# Fitting an antibody to sulfiredoxin

Let's begin with a serine. It sits in a helical turn of our target, sulfiredoxin, where loops from both chains of our antibody fragment meet it with hydrogen bonds.

Here is the target: MGLRAGGALGRAGADRGAREGPGPGGGAQGGSIHSGCIAAVHNVPMSVLIRPLPSVLDPAKVQSLVDTIRENPDSVPPIDVLWIKGAQGGDYFYSFGGCHRYAAYQQLQRETIPAKLVQSTISDLRVYLGSSTPDLQ

And here is our starting antibody: VH: QVQLVQSGAEVKKPGASVKVSCKAFGYTFTDYDIHWVRQAPGQGLEWVGWIYPYDGNTRYAQKFQGRVTMTRDTSISTAYMELSRLRSDDTAVYYCARPKENHPKNELAYWGQGTMVTVSS VL: DIQMTQSPSSVSASVGDRVTIACQASQSIISFLNWYQQRPGKAPQLLIYKASTLASGVPSRFSGSGSGTDFTLTINSLQPEDFATYYCQQGFNYPITFGGGTKLEIK

Backbone model:
Amino acid sequence: MGLRAGGALGRAGADRGAREGPGPGGGAQGGSIHSGCIAAVHNVPMSVLIRPLPSVLDPAKVQSLVDTIRENPDSVPPIDVLWIKGAQGGDYFYSFGGCHRYAAYQQLQRETIPAKLVQSTISDLRVYLGSSTPDLQ
Amino acid sequence: QVQLVQSGAEVKKPGASVKVSCKAFGYTFTDYDIHWVRQAPGQGLEWVGWIYPYDGNTRYAQKFQGRVTMTRDTSISTAYMELSRLRSDDTAVYYCARPKENHPKNELAYWGQGTMVTVSS
Amino acid sequence: DIQMTQSPSSVSASVGDRVTIACQASQSIISFLNWYQQRPGKAPQLLIYKASTLASGVPSRFSGSGSGTDFTLTINSLQPEDFATYYCQQGFNYPITFGGGTKLEIK
């Protein structure tokens, strides 16, 4: 019955509230699942995340998040992740915001990162990538 | 045409270290991870880890953490894997490999020819 | 760690035969399953990615199917160059892991 949040992607802790994702406003208009109706957080494997845009990182912010994740991980908001099906059924997990959180989890060598999954389409992806949007299989 | 060319065979004694090189051709070296995968004689494939040449970031399989170091020299488009405190069960062919694309980075489309490392008394 | 179990470990077959190789993950990996072919003395070559998509230059006699935990590689009408060892590999979670391999031998 519908999308199963507890399937291959394990559920991360309790819902962390209504923190809005950092994503561009344009994509949110097309998505029917903007925060209020789907509150579940998933543990998304770092190995499957796709971050195609460059990030400008403040090393002090990254280190502060590393320390927070070690001491009080539930205080760190989940990142937003677009979940897209390709033309041949492949799964794609795109992340555009949360660069400092991503960098902190990477520095800690974590297997997964807490993420709010947004079931999305290739059209939603074009909001971020424009003409550079790849053909997904 | 993407190509990965590895250094030649090595014979080492237990307790020593080995450093294998992987030189990249035909693409922008800093754009893609370089993975290292090993294969003991007559055995299957075992992932060692990866390095991202752009920033030097690494990820190692836990089994190798503390014994493996992956580095690169971007001026010569070359990745390195160093394995220390060698023991006889480290005897294997060591491959470098590059992903097909950056999304996801785990579909290993291009492989070096392999470097045989033999550890014996 | 996600354990990948291949079966059979070896199979004998003749040119023209159809062969099926199974791969099972210890937990769901969705579609993050790749297949490799390794000829004797050579590096592995990517054959199939995302469970069912053929890599560039791979003949259409190869096909992959499955999702979740159970996956299959099928080779229709075996050719002499297909006698090799085949590995599945999950790319879903670290560490990246491979199946134990299936050696396809000429009968």
């Amino acid at each position: 019955m519908g999308l199963r949040a507890g399937g291959a992607l394990g559920r991360a802790g309790a819902d962390r509230g209504a923190r809005e994702g950092p994503g561009p406003g344009g994509g949110a208009q097309g998505g029917s699942i903007h925060s209020g109706c789907i509150a579940a957080v998933h543990n998304v494997p770092m190995s499957v995340l796709i971050r195609p845009l460059p990030s400008v990182l403040d090393p002090a912010k990254v280190q502060s998040l590393v320390d927070t994740i070690r001491e009080n991980p539930d205080s760190v908001p989940p990142i937003d992740v677009l979940w897209i099906k390709g033309a041949q059924g492949g799964d794609y997990f795109y992340s555009f915001g949360g660069c400092h959180r991503y960098a902190a989890y990477q520095q800690l060598q974590r297997e997964t990162i807490p993420a709010k999954l947004v079931q999305s389409t290739i059209s939603d992806l074009r909001v971020y990538l424009g003409s550079s949007t790849p053909d997904l299989q | 045409q993407v190509q990965l060319v590895q250094s030649g065979a090595e014979v080492k004694k237990p307790g020593a270290s080995v450093k294998v090189s992987c030189k990249a051709f035909g693409y922008t070296f800093t754009d893609y991870d370089i993975h290292w995968v090993r294969q003991a004689p007559g055995q299957g494939l075992e992932w060692v880890g990866w390095i991202y040449p752009y920033d030097g970031n690494t990820r190692y399989a836990q089994k190798f953490q503390g014994r493996v170091t992956m580095t690169r020299d971007t001026s010569i488009s070359t990745a390195y894997m160093e394995l220390s405190r060698l023991r006889s069960d480290d005897t294997a062919v060591y491959y470098c490999a590059r992903p097909k694309e950056n999304h996801p980075k785990n579909e290993l489309a291009y492989w070096g020819q392999g470097t045989m490392v033999t550890v014996s008394s | 760690d996600i354990q990948m179990t291949q079966s059979p470990s070896s199979v004998s077959a003749s040119v023209g035969d159809r062969v099926t190789i199974a791969c099972q993950a210890s937990q769901s990996i969705i579609s993050f399953l790749n297949w490799y072919q390794q000829r004797p003395g050579k590096a592995p070559q990517l054959l199939i990615y995302k469970a069912s998509t053929l890599a560039s230059g791979v003949p259409s006699r190869f096909s992959g199917s499955g999702s979740g935990t159970d996956f299959t590689l099928t080779i229709n009408s075996l050719q002499p160059e297909d006698f090799a060892t085949y590995y599945c590999q999950q790319g879903f979670n670290y560490p990246i892991t491979f199946g134990g391999g299936t050696k396809l031998e000429i009968k």

That serine is S47. Target residues have no prefix, while H: and L: mark the antibody's heavy and light chains, each numbered sequentially. Structures and effects alike come from a model's assessment of the interface, not from measurement. We compare each mutant with the incumbent, the best design so far, which stays unless beaten.

## 1. H:T58->S and L:S28->D

This mutant is predicted to bind far worse. Originally, the backbone of H:T58 hydrogen-bonds to Q109, and L:S28 rests against A8. A charge beside that alanine may be unwelcome, but the model cannot place the mutant reliably.

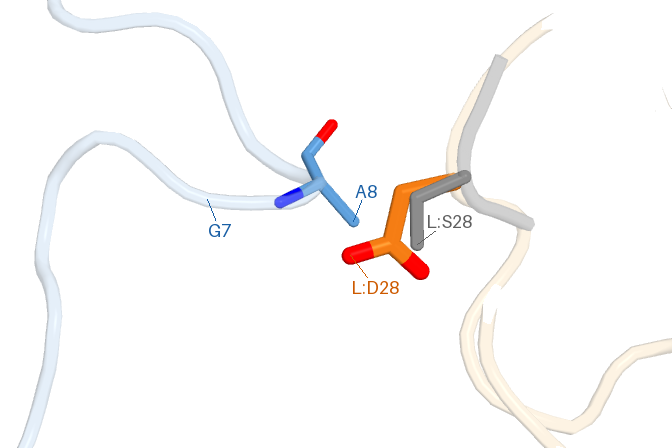
L:S28->D on the earlier pose near G7 and A8, with the old side chain gray, the new orange and the target blue. Only one of the repeated predictions is pictured each time, with dashes for its possible hydrogen bonds; only those that persist from model to model count as bonds in the text.

## 2. H:H103->W and L:Y94->H

Predicted binding is much worse. In the incumbent, H:H103 touches I50, while L:Y94 covers M46 and S47. No dependable pose emerges, so we can only suspect that tryptophan crowds its site or histidine covers too little.

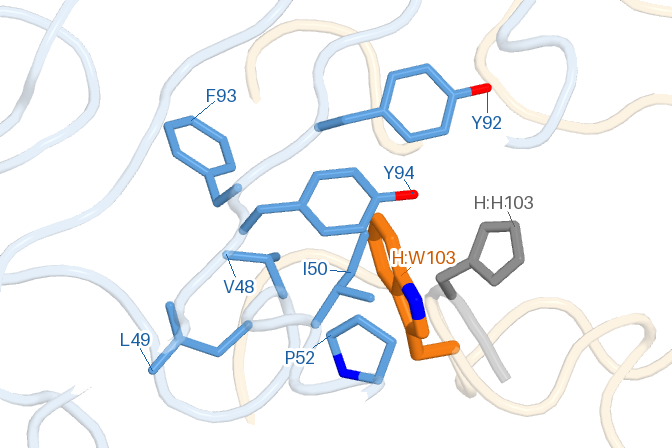
H:H103->W on the earlier pose, near I50, P52 and Y94.

## 3. L:F32->N and L:N93->G

We get far worse predicted binding. L:F32 normally lies across V48, D91 and F93, and L:N93 against P45. The new arrangement is uncertain, but asparagine probably sacrifices nonpolar packing, and glycine may loosen CDR-L3.

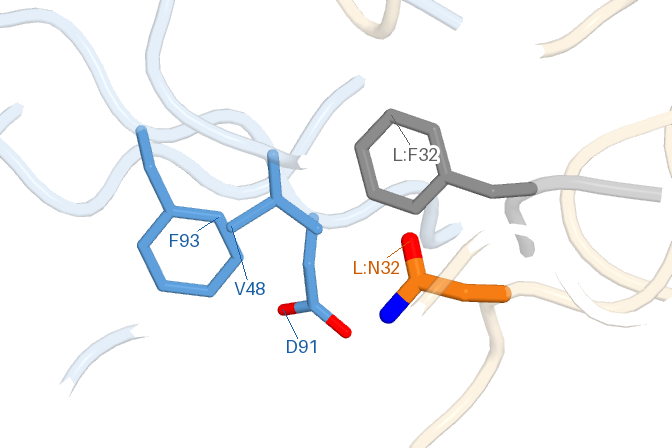
L:F32->N beside V48, D91 and F93.

## 4. L:S31->T and L:N93->H

This pair is predicted to bind better, and we carry both forward. Each keeps its contacts: L:T31 hydrogen-bonds to D91, and L:H93 touches P45 while its backbone bonds to S47. Nearby, L:K50 gains G90 and L:F92 gains V48, though L:G91 loses its bond to S47. Snugger packing may explain the gain, but neither substitution can claim it alone.

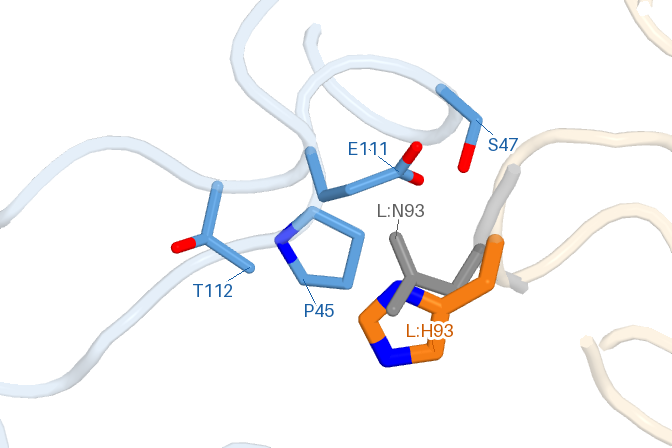
L:N93->H near P45, S47 and E111.

## 5. H:N106->T and L:K50->I

The model expects far worse binding. In the incumbent, H:N106 hydrogen-bonds to the backbone of S47, and L:K50 to that of D91. Threonine may fall short, and isoleucine's side chain cannot hydrogen-bond, though we have no trustworthy pose to inspect.

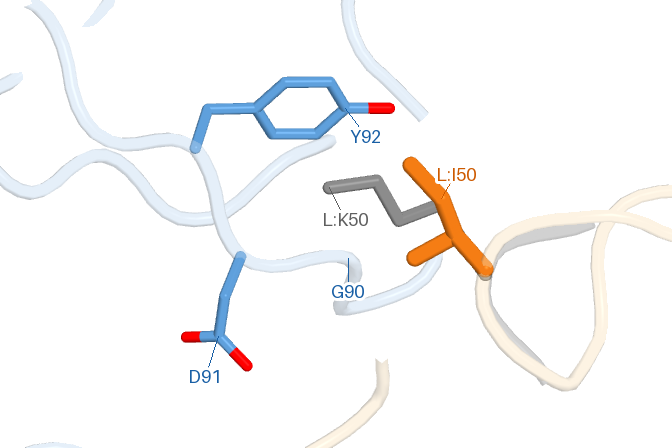
L:K50->I on the earlier pose, beside G90, D91 and Y92.

## 6. L:H93->S and L:Y94->S

With these serines, predicted binding becomes much worse. The rings covered P45, M46 and S47, whereas their replacements hardly reach the target. H:N106 also loses its bond to S47. New hydrogen bonds to L49 and Q88 apparently cannot compensate.

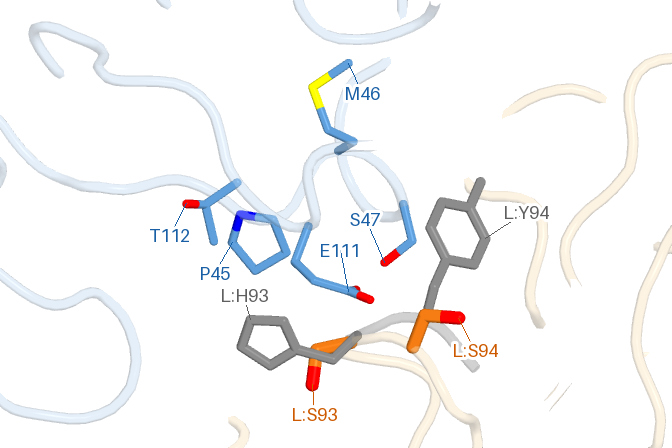
L:H93->S and L:Y94->S near P45, M46, S47 and E111.

## 7. L:I30->N and L:F92->W

This mutant is expected to bind far worse. The incumbent sets L:I30 against D91 and F93, and L:F92 among A8, L9, P45 and V48. Added polarity or bulk could spoil this largely nonpolar fit, but the mutant's placement is unresolved.

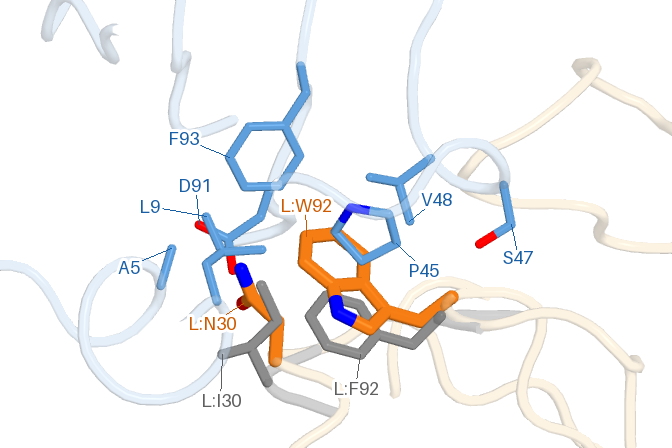
L:F92->W and L:I30->N on the earlier pose, near L9, P45, V48, D91 and F93.

## 8. L:F32->N, L:G91->A and L:Y94->S

Far worse binding is the prediction. L:G91 only grazes the target, while L:F32 and L:Y94 supply aromatic packing around V48 and M46. Losing those rings is a plausible cause, although we lack both a reliable pose and separate tests.

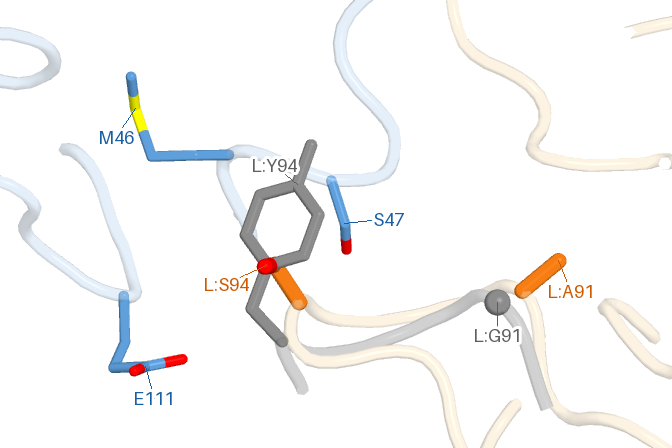
L:Y94->S and L:G91->A on the earlier pose, near M46, S47 and E111.

## 9. H:H103->V and L:H93->I

These substitutions leave predicted binding much worse. H:H103 sits against I50, Y94 and P134 in the incumbent, and L:H93 against P45. Branched aliphatic side chains may fit poorly here, but the model settles on no convincing complex.

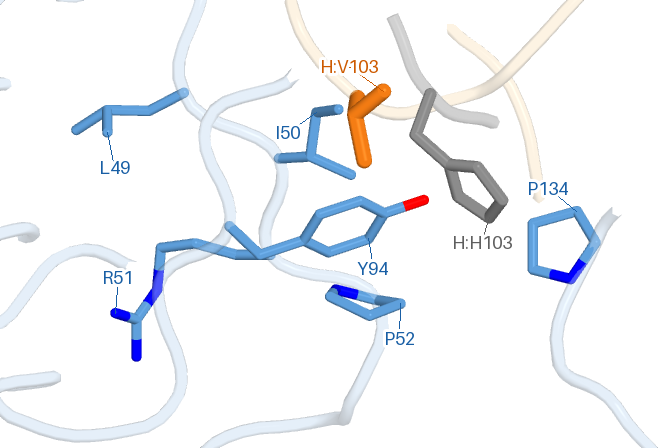
H:H103->V on the earlier pose, among I50, P52, Y94 and P134.

## 10. H:D33->Y and L:T53->I

Predicted binding improves, making this our incumbent. In CDR-L2, L:I53 keeps threonine's contact with Q137 and adds Q88. Neither residue at H:33 touches the target steadily. Meanwhile, H:K105, H:N106 and L:G91 gain hydrogen bonds to S47, and L:T31 loses its bonds to D91. Extra packing, an indirect effect of the tyrosine, or both could be responsible.

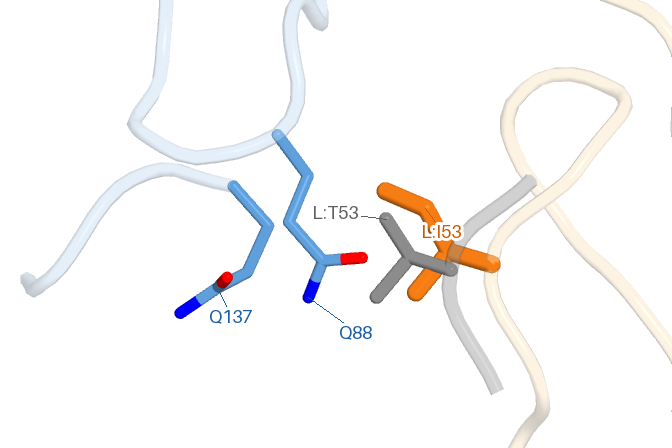
L:T53->I beside Q88 and Q137.

## 11. H:R59->Q and L:Y94->I

Here the antibody is predicted to bind far worse. H:R59 hydrogen-bonded to Q106 and the backbones of Q109 and R110, but the shorter glutamine merely brushes Q109. L:I94 keeps S47 and gives up M46. Reach seems to matter, at either position or both.

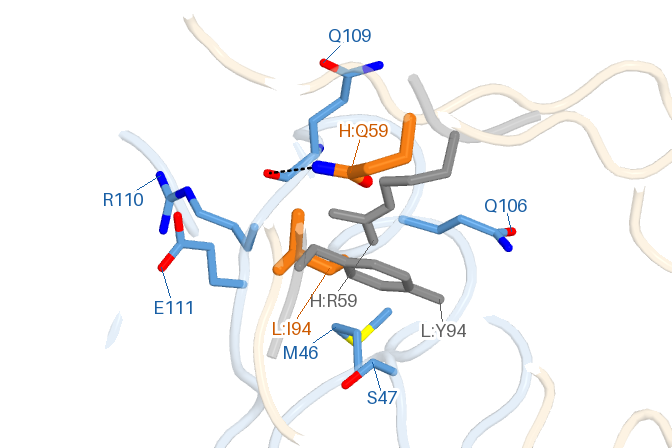
H:R59->Q and L:Y94->I with M46, S47, Q106, Q109 and R110.

## 12. L:T31->S and L:H93->N

Predicted binding hardly changes, so the incumbent stays. L:T31 had little contact left to lose. L:N93 still touches P45 and adds a hydrogen bond to E111, while L:F92 loses V48, perhaps an even trade.

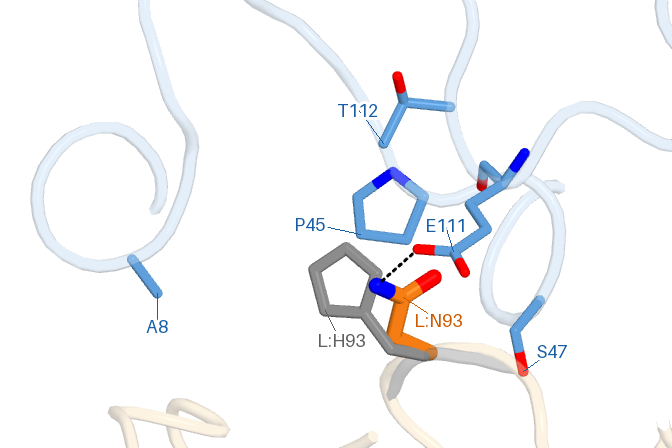
L:H93->N near P45, S47 and E111.

## 13. H:W50->R and L:G91->L

The computed result is much worse binding. Local contacts don't explain it: H:50 still skims Q106, and the L:91 backbone still bonds to S47. Elsewhere, H:T58, H:P104 and H:K105 lose contacts, suggesting a wider disturbance.

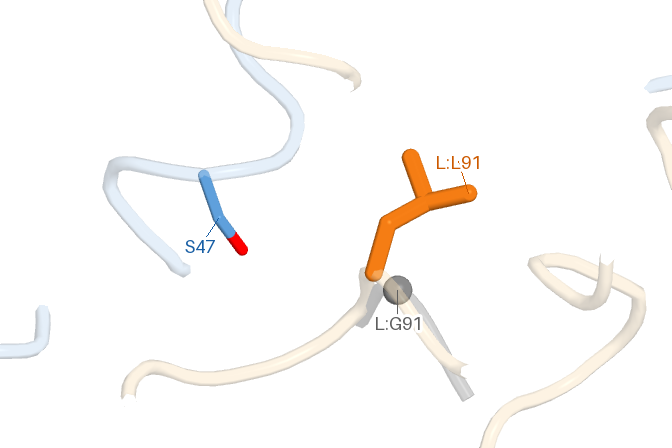
L:G91->L beside S47.

## 14. H:K100->R, L:T31->S and L:H93->N

This mutant is predicted to bind about as well as the incumbent, which we keep. Again L:N93 gains E111 and L:F92 loses V48. Neither residue at H:100 makes steady contact, and comparison with mutant 12 suggests that the arginine changes little.

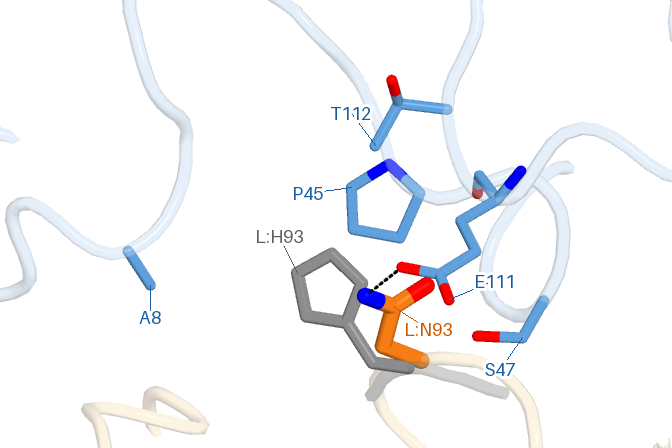
L:H93->N with A8, P45, S47 and E111.

## 15. L:S28->Y and L:K50->S

Modelled binding gets far worse. Tyrosine may crowd A8, where L:S28 rested, and serine probably cannot match lysine's reach to D91 and Y92. Without a credible pose, both remain guesses.

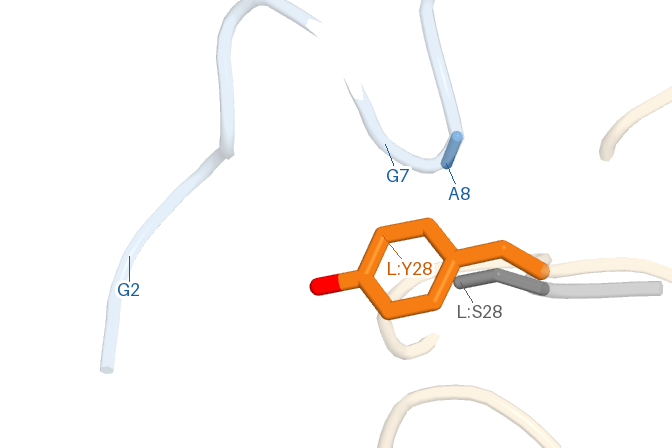
L:S28->Y on the earlier pose, near G2, G7 and A8.

## 16. H:K100->R, H:E101->P and L:H93->N

Better binding is predicted, and all three substitutions join the incumbent. Neither heavy-chain position contacts the target steadily, before or after, yet their loop, CDR-H3, changes its grip. H:N102 gains P134, H:P104 leaves Y92, and H:K105 trades the backbone of S47 for that of L49. L:N93 again bonds to E111.

Proline may favor a useful loop shape. However, this mutant also differs from mutant 14 in retaining L:T31, so we haven't isolated its effect.

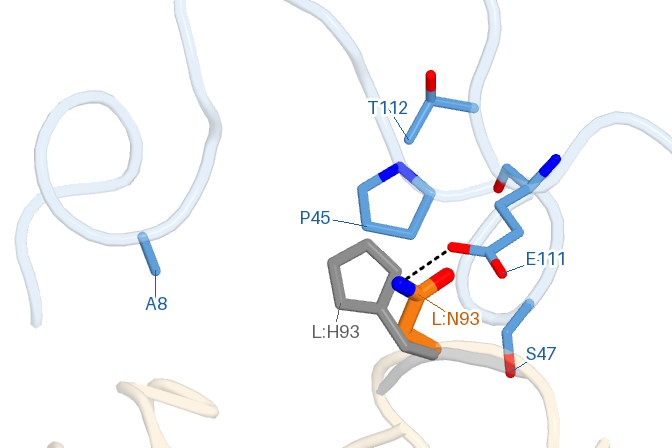
L:H93->N beside P45, S47, E111 and T112.

## 17. H:K105->R and L:Y49->T

This pair is predicted to bind much worse. Arginine keeps lysine's bonds to the M46 and L49 backbones and adds Y102, but no longer lies against S47. Framework position L:49 loses its faint contacts with Y92 and Q137, and H:H103 leaves I50 and P52. The lost packing may outweigh the new hydrogen bonds.

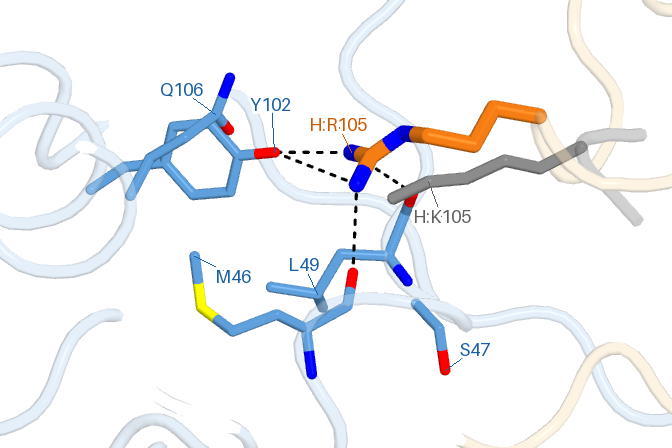
H:K105->R near M46, S47, L49 and Y102.

## What sulfiredoxin wants from a binder

Mutant 16 is our best overall, predicted to bind far better than the start. It carries H:D33->Y, H:K100->R, H:E101->P, L:S31->T and L:T53->I, with L:93 back to asparagine.

Here is its sequence: VH: QVQLVQSGAEVKKPGASVKVSCKAFGYTFTDYYIHWVRQAPGQGLEWVGWIYPYDGNTRYAQKFQGRVTMTRDTSISTAYMELSRLRSDDTAVYYCARPRPNHPKNELAYWGQGTMVTVSS VL: DIQMTQSPSSVSASVGDRVTIACQASQSIITFLNWYQQRPGKAPQLLIYKASILASGVPSRFSGSGSGTDFTLTINSLQPEDFATYYCQQGFNYPITFGGGTKLEIK

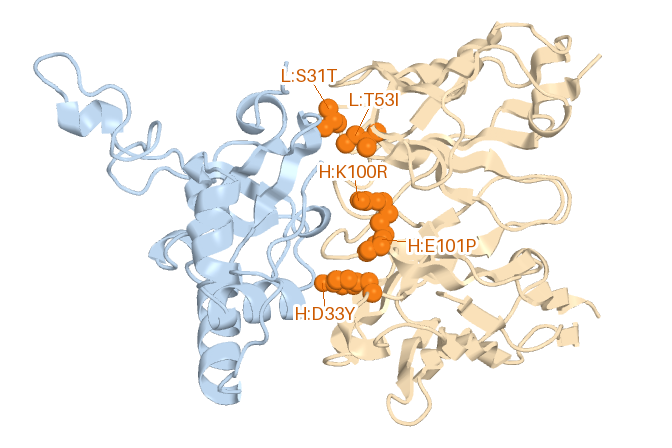
The final complex, with the target pale blue, the antibody pale orange and side chains that differ from the start as orange spheres.

So we return to S47. The predictions favor surrounding it with hydrogen-bonding partners: asparagine at H:106, the backbone of L:G91, and lysine at H:105 reaching the neighboring target backbone. Around that polar center they favor rings, with L:F32 on V48 and F93, L:F92 on A8, L9 and P45, L:Y94 on M46, and H:H103 among I50, P52, Y94 and P134.

Farther out, they favor long hydrogen-bond donors, H:R59 for the backbone of Q109 and R110 and L:K50 for that of D91. Asparagine or histidine suits L:93. Isoleucine at L:53, tyrosine at H:33 and proline at H:101 accompany predicted gains, so positions without direct contact deserve attention too.

Because substitutions always come in groups here, advice on any single position is tentative. Still, the predictions argue against stripping away those rings, shortening the donors, or forcing bulk into L:28 and L:91.